Q: The target is elongation factor P from Brucella suis biovar 1: MKINGNEIRPGNVIEHEGGLWVAVKTNAVKPGKGGAYNQVELKNLINGTKLNERFRAAETVERVRLEQKDFSFLYEQGEALIFMDTETYEQLELQKDFVGDRAAFLQDGMMVTVELYEEKPIGIRLPDQVTLAITEADPVVKGQTAASSYKPAVLENGIRILVPPFIASGERVIVDTNELTYISRA

The starting design is a 92-residue minibinder: MTRKEAFQSAYRAGRREKEAVVEENPDADEAELKAAVRRYAEEAFPEVARELGGESEEVLELIRIGFVAGLTGAVMKYLSRRRRELRRRAAR

Here is the predicted structure of the unmutated complex.
């Protein structure tokens, strides 16, 4: 979709210089001489690199809407993670490196959202919260509160997180899959 | 039944039907097994939906998706193991 440079707003995704970028901040400038322009801070969707660009107010920019499709996680095979498109039942293979450290939270049958550009996967969103059991944690210390220092614990998927001191081994907890942090008891 | 419960119950039900597909298609390749999974799921769905108590169109759709996912995952895992076993025998 074509838009003008002055129409770029925070949250817009654009194709620019062979990459996909999300606008983080914009600042419209109207100098005393010369044409108006939009000063845009961009973040690359693939590698997170930041770039500051100027767009003439009337120049044409390609705004991109990413396709989002729901998939069900089927299984892991080596470094590959296999998903099924919930509409077409076609399988999609993603590498563990593509998913990153959050791959450890995948569970059989888990519903995820894959973001695509021109039918190519460029991002994946897991559920914001997942319930997992604690396999290792220091013993509970009597009298400690949520304001006390958090202690290290190991989840059943091997991920290390910090939990309140009242959390014991064997408990199930809710974890934020984006921040890799404890939310609450299950 | 909640949406999550409908999907998960159907997923488990689909996983349990692996033998029905693989035993009827003993020499099928990957594409043939995928097609067989889809045919079997379509034929089995009315009974699965009835057994799980799907009442609304929304719940029925989740049951369908969950069943196909569970069956597909089980069948593809079987294929992966079979391929590994054949390679092991060929390397003797």
């Amino acid at each position: 979709m074509k838009i003008n440079g002055n129409e770029i707003r925070p949250g817009n995704v654009i194709e620019h210089e062979g990459g996909l970028w999300v606008a983080v901040k914009t600042n419209a400038v109207k100098p005393g001489k010369g044409g108006a322009y939009n000063q845009v801070e961009l973040k690359n969707l693939i590698n997170g690199t930041k770039l500051n660009e100027r767009f003439r107010a009337a120049e044409t920019v390609e705004r991109v809407r990413l396709e989002q499709k729901d998939f069900s996680f089927l299984y892991e095979q080596g470094e590959a993670l296999i998903f099924m498109d919930t509409e077409t039942y076609e399988q999609l293979e993603l590498q563990k490196d593509f998913v990153g450290d959050r791959a450890a939270f995948l569970q059989d049958g888990m519903m995820v959202t894959v973001e695509l550009y021109e039918e190519k996967p460029i991002g994946i969103r897991l559920p914001d919260q997942v319930t997992l059991a604690i396999t290792e944690a220091d013993p509970v210390v009597k009298g400690q509160t949520a304001a006390s220092s958090y202690k290290p614990a190991v989840l059943e998927n091997g991920i290390r997180i910090l939990v309140p001191p009242f959390i014991a081994s064997g408990e199930r907890v809710i974890v934020d899959t984006n921040e890799l942090t404890y939310i609450s008891r299950a | 039944m909640t949406r999550k419960e409908a999907f998960q119950s159907a997923y488990r039900a689909g996983r349990r039907e692996k033998e029905a597909v693989v035993e009827e298609n003993p020499d099928a390749d990957e594409a043939e097994l995928k097609a067989a999974v889809r045919r079997y799921a379509e034929e089995a769905f009315p009974e699965v939906a009835r057994e799980l108590g799907g009442e609304s169109e929304e719940v029925l759709e989740l049951i369908r998706i969950g069943f196909v996912a569970g069956l597909t995952g089980a069948v593809m895992k079987y294929l992966s193991r079979r391929r590994r076993e054949l390679r092991r025998r060929a390397a003797r």

How does it sit on the target?

A: All structures and outcomes here are computed predictions, untested by experiment. The binder's third helix lies across the target's strands, with I65 on target T86, V68 on target M84 and Y89, A69 on target M84, and T72 on target L74. Further along, binder M76 and K77 rest on target Y75, and binder S80 hydrogen-bonds to target Q77. From the first helix, F7, Y11 and R15 meet the target around D108, G109 and M111.

Q: Binder K77 lies against target Y75 and forms a salt bridge with target D108. Tell me what K77A does to affinity for the target.

A: It sharply lowers predicted affinity, and no reliable pose emerges. Alanine lacks both lysine's charge and its long carbon chain, so either loss could be responsible.

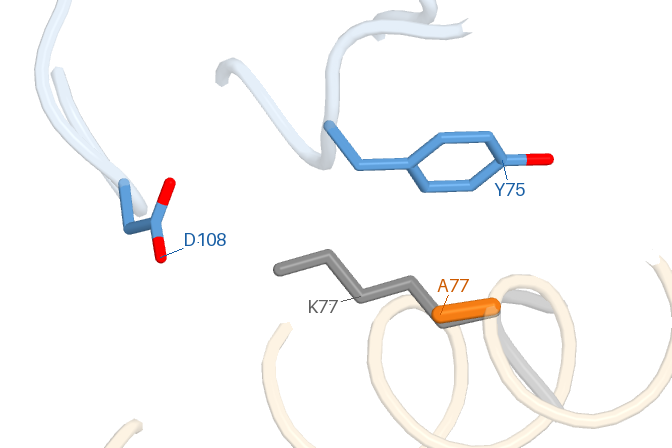
K77A beside target Y75 and D108, with the old side chain gray, the new one orange and target residues blue. Dashes in these pictures mark polar contacts in a single prediction; the description keeps to bonds found in a majority of the models.

Q: Binder Y11 rests on target D108 and G109. Does Y11Q confer improved recognition of the target?

A: No, predicted recognition is far worse, and the binder's placement becomes uncertain. Flexible glutamine may be a poor substitute for the ring against this loop.

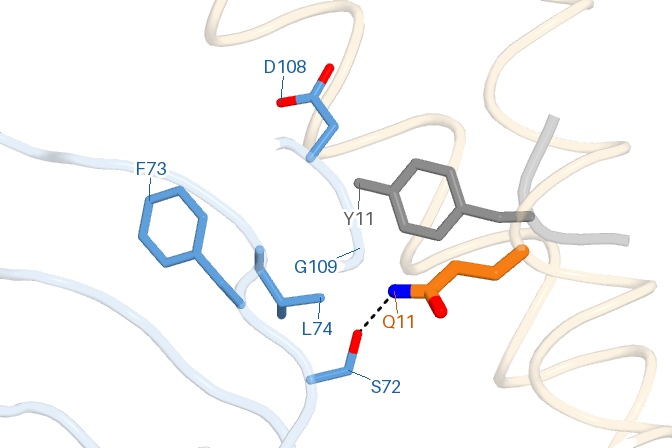
Y11Q with target L74, D108 and G109.

Q: Back at binder K77, with its ties to target Y75 and D108, does K77L weaken binding?

A: No, modelled binding looks unaffected, and lysine stays. Leucine still covers target Y75 without the salt bridge, and binder Y11 gains a hydrogen bond to the backbone of target L74. Set beside alanine, this suggests that nonpolar bulk matters more here than charge.

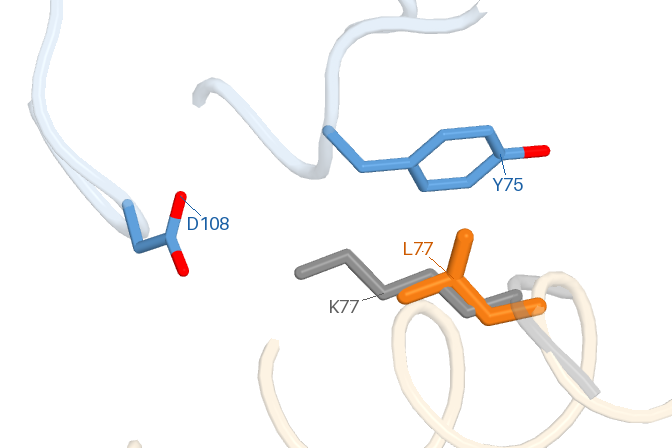
K77L with target Y75 and D108.

Q: Binder T72 sits against target L74. Tell me what T72W does to affinity.

A: Predicted affinity falls steeply, with no convincing pose. Tryptophan is probably too large for a spot where the helix lies close to the strands.

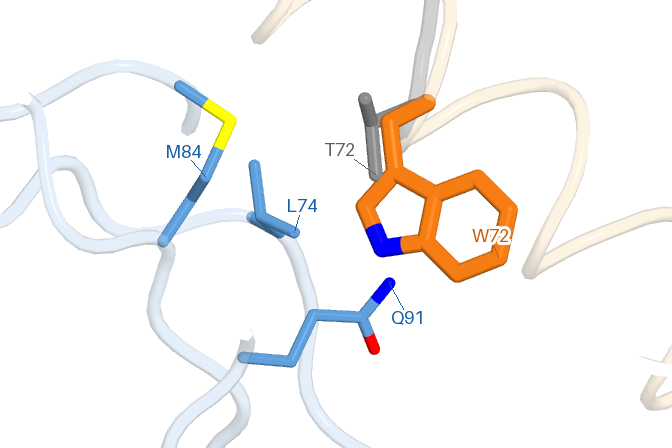
T72W laid onto the earlier design's pose, with target L74, M84 and Q91.

Q: Does Y11T, replacing the binder's ring on target D108 and G109, improve recognition?

A: No, it is predicted to be much worse, and the complex has no dependable arrangement. Threonine may fail to replace the ring's contact with the loop in this design.

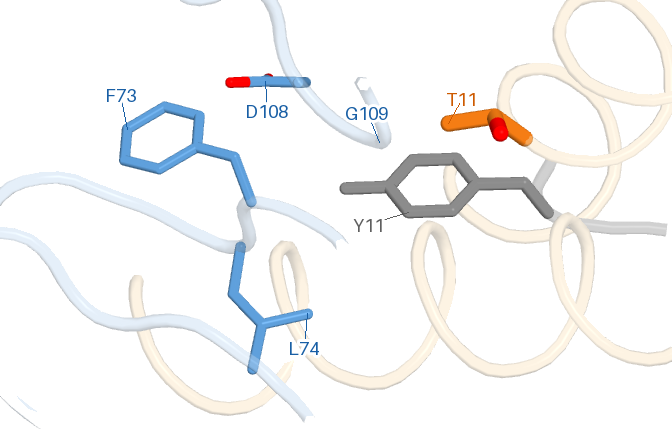
Y11T with target L74, D108 and G109.

Q: Binder K4 has no consistent target contact, and binder G73 only grazes target L74 and Y75. Do K4Q and G73A together weaken binding?

A: No, they strengthen predicted binding, and this variant becomes the working design. A73 settles onto target L74, Q4 still has no regular partner, and binder K77 loses its salt bridge. The added methyl plausibly fills a small gap and steadies the helix, but neither edit can be credited alone.

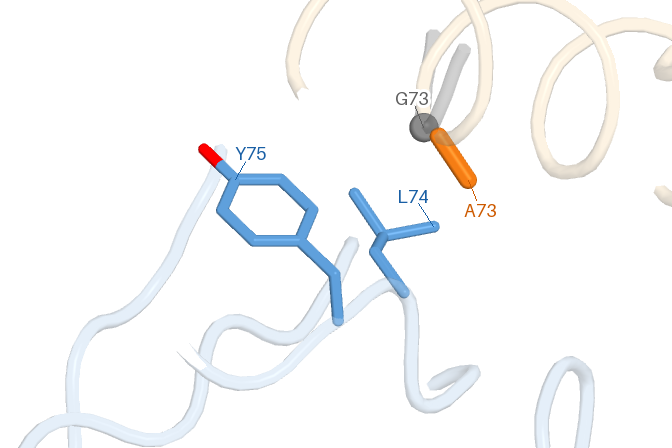
G73A with target L74 and Y75.

Q: Binder Q8 hydrogen-bonds to the backbone of target G109. What does Q8S do to affinity?

A: Predicted affinity is about unchanged, so glutamine stays. Serine makes no lasting contact, while binder K77 regains its salt bridge to target D108. The hydrogen bond seems dispensable, or its loss is offset.

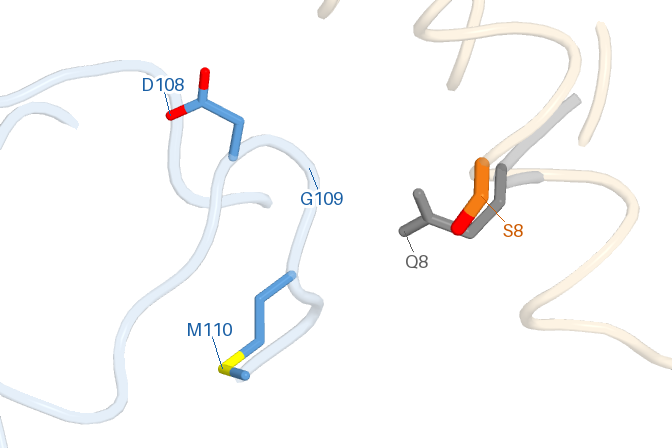
Q8S with target D108, G109 and M110.

Q: Binder R38, in the second helix, leans on target Y89. Does R38K improve recognition?

A: No; computed recognition is essentially unaffected, and arginine remains. Lysine leans on the same ring, presumably because it offers a similar long, positively charged chain.

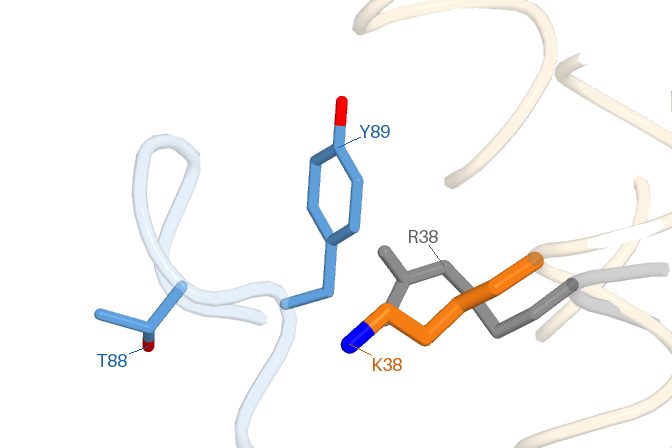
R38K with target T88 and Y89.

Q: Binder A69 nestles against target M84. Does A69R weaken binding?

A: Yes, severely in the prediction, leaving no trustworthy pose. Arginine likely forces bulk and charge into a tight, nonpolar spot.

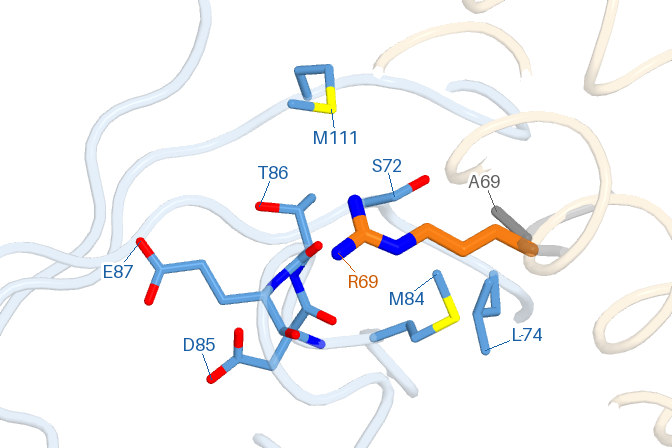
A69R laid onto the earlier design's pose, with target L74, M84 and T86.

Q: Binder Y11 still rests on target D108 and G109. Tell me what Y11N does to affinity.

A: It raises predicted affinity and joins the working design. N11 touches target G109, and binder R15 now presses against target D108. A compact side chain may let the helix settle against the loop, but these contacts don't explain why glutamine and threonine fare so differently. Those variants also lack K4Q and G73A, so context may matter.

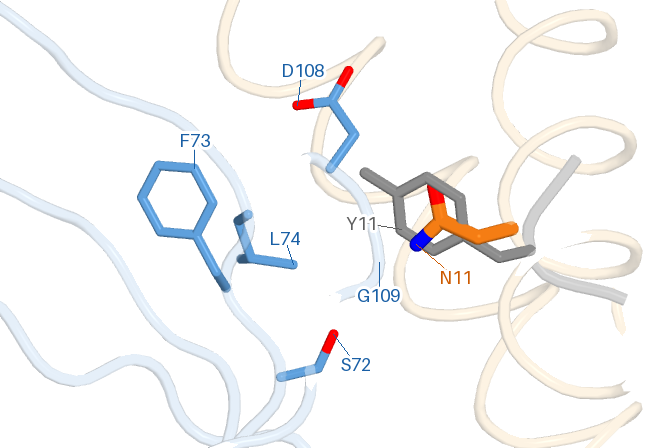
Y11N with target L74, D108 and G109.

Q: Binder A73 contacts target L74. Does A73W confer improved recognition?

A: No, modelled recognition worsens greatly, and the binder finds no clear position. A space that accepts a methyl probably cannot hold an indole ring.

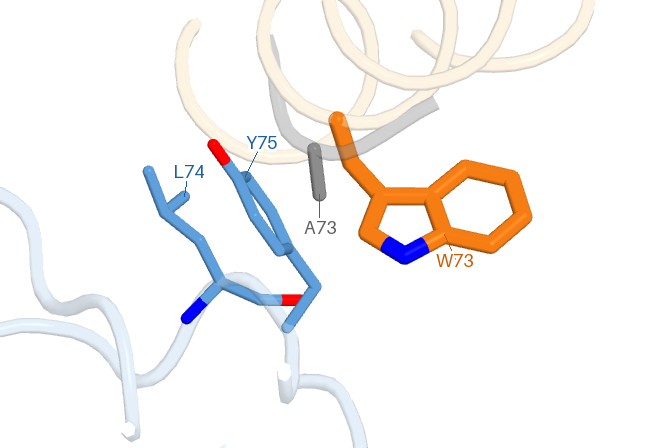
A73W with target L74 and Y75.

Q: Binder R38 lies on target Y89, while binder L62 has no stable target contact. Do R38N and L62G together weaken binding?

A: Yes, predicted binding is weaker, and both are dropped. N38 hardly reaches target Y89, G62 makes no stable contact either, and binder N11 loses its contact with target G109. The shorter reach at 38 or a helix loosened by glycine could be responsible; this variant cannot separate them.

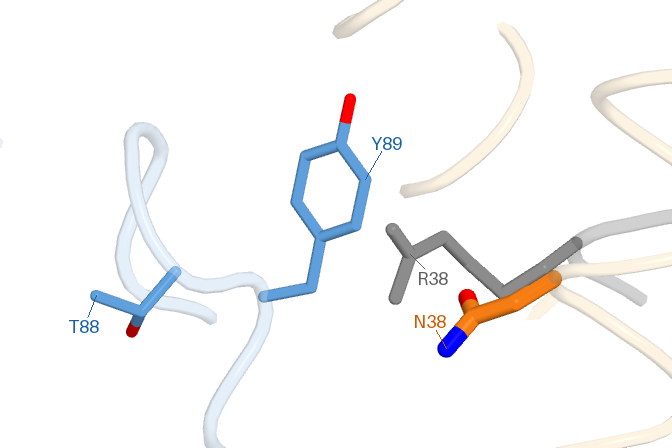
R38N with target T88 and Y89.

Q: Binder K34 just brushes target Q91. What does K34E do to affinity?

A: It leaves expected affinity much the same and is not kept. Glutamate hydrogen-bonds to target Q91, but a bond at the interface's edge may gain little over bonding to water.

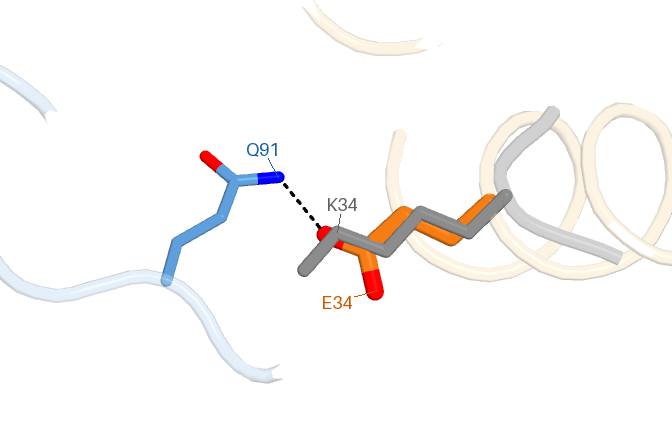
K34E with target Q91.

Q: Binder I65 rests on target T86. Does I65L improve recognition?

A: No, predicted recognition is far worse. Leucine touches target T86 and Y89, and binder K34 now meets target Q91, but binder A69 comes off target M84. Moving the side chain's branch point may shift the helix, trading a central contact for peripheral ones.

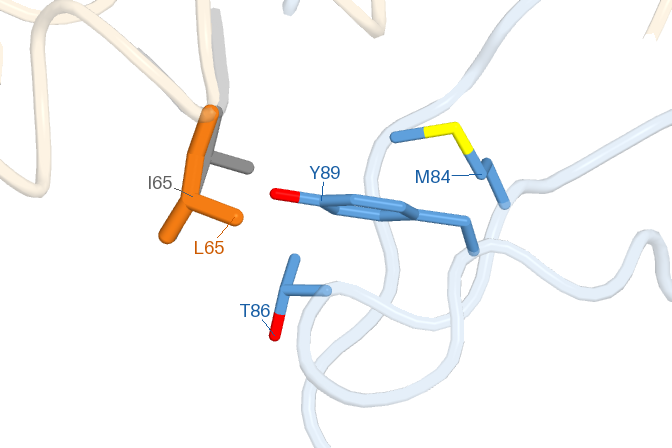
I65L with target M84, T86 and Y89.

Q: Binder R84 makes no persistent contact with the target. Does R84D weaken binding?

A: No, computed binding looks unaffected, and arginine stays. Aspartate also has no regular partner, which likely explains why reversing the charge matters so little.

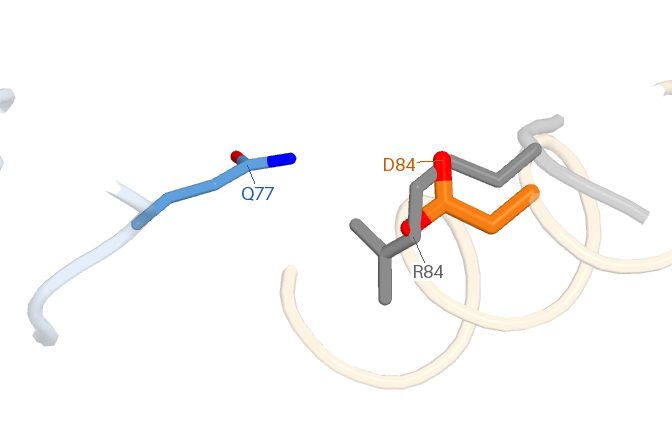
Binder edit R84D with target Q77.

Q: Binder F7 lies against target S72, G109 and M111. Tell me what F7M does to affinity.

A: Predicted affinity rises, and M7 enters the working design. Methionine only skims target S72 and G109. However, binder Q4 now rests on target M111 and hydrogen-bonds to its backbone, while binder Q8 hydrogen-bonds to target Q107. Removing the rigid ring may let these neighbours approach.

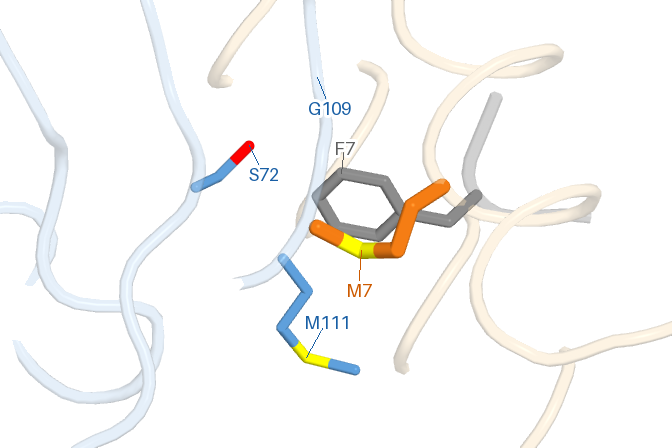
F7M with target S72, G109 and M111.

Q: Binder S80 hydrogen-bonds to target Q77. Does S80Q confer improved recognition?

A: No; predicted recognition hardly moves, so serine remains. Glutamine keeps the bond and also lies against target Q77, while binder Q4 reaches target P127. The extra contact may be offset by the cost of fixing a longer side chain in place.

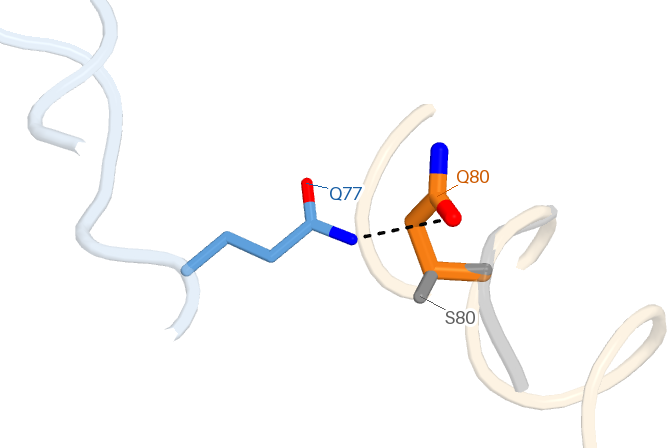
S80Q with target Q77.

Q: Binder N11 now touches target D108 and G109. Does N11V weaken binding?

A: No, modelled binding is about level, and asparagine stays. Valine rests on target D108 and binder M7 on target G109, while binder R64 hydrogen-bonds to target Y89. Binder Q4 leaves target M111 for the backbone of target T131, and binder Q8 loses its bond to target Q107. These shifts may cancel out, and the amide at 11 appears nonessential here.

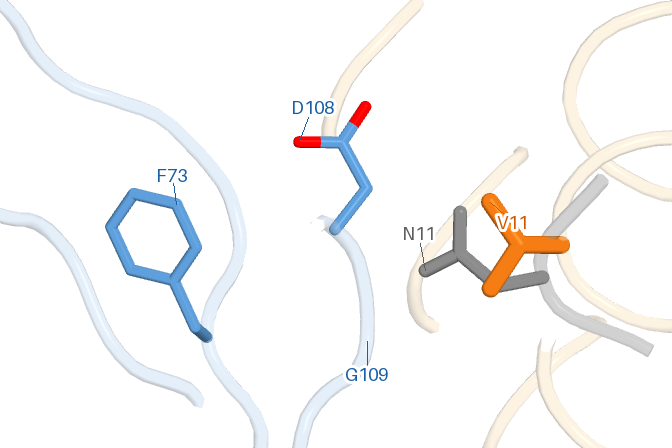
N11V with target F73, D108 and G109.

Q: Which design is best overall?

A: The one carrying K4Q, F7M, Y11N and G73A. It is predicted to bind far better than the start, with a confidently modelled interface.

Its sequence is: MTRQEAMQSANRAGRREKEAVVEENPDADEAELKAAVRRYAEEAFPEVARELGGESEEVLELIRIGFVAGLTAAVMKYLSRRRRELRRRAAR

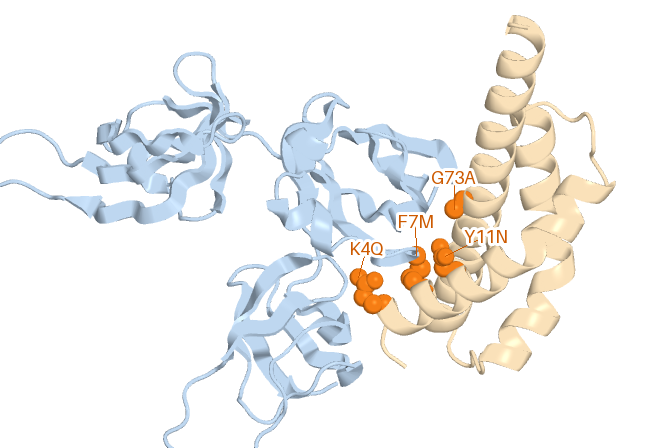
The final complex, with the target pale blue, the binder pale orange and side chains that differ from the start as orange spheres.

Q: What does this target want from a binder?

A: The predictions favor a third helix fitted closely to the strands. Binder I65 and V68 cover the target's T86, M84 and Y89, with isoleucine strongly preferred to leucine at 65. Small alanines at 69 and 73 suit target M84 and L74. Binder M76 and K77 cover target Y75, and 77 seems to need bulk more than charge. A polar residue at 80 meets target Q77, and arginine or lysine at 38 reaches target Y89.

In the first helix, they favor methionine over phenylalanine at 7 and, with Q4 and A73 present, asparagine over tyrosine at 11, where valine does as well once M7 is in place. Binder Q4, Q8, N11 and R15 then line the target from Q107 to M111.

They disfavor arginine at binder position 69, tryptophan at 72 or 73, alanine at 77, and R38N combined with L62G. Glutamine and threonine at 11 also fare poorly, at least in the starting design. Extra contacts at the edges, from binder positions 34 or 80, bring no clear predicted gain.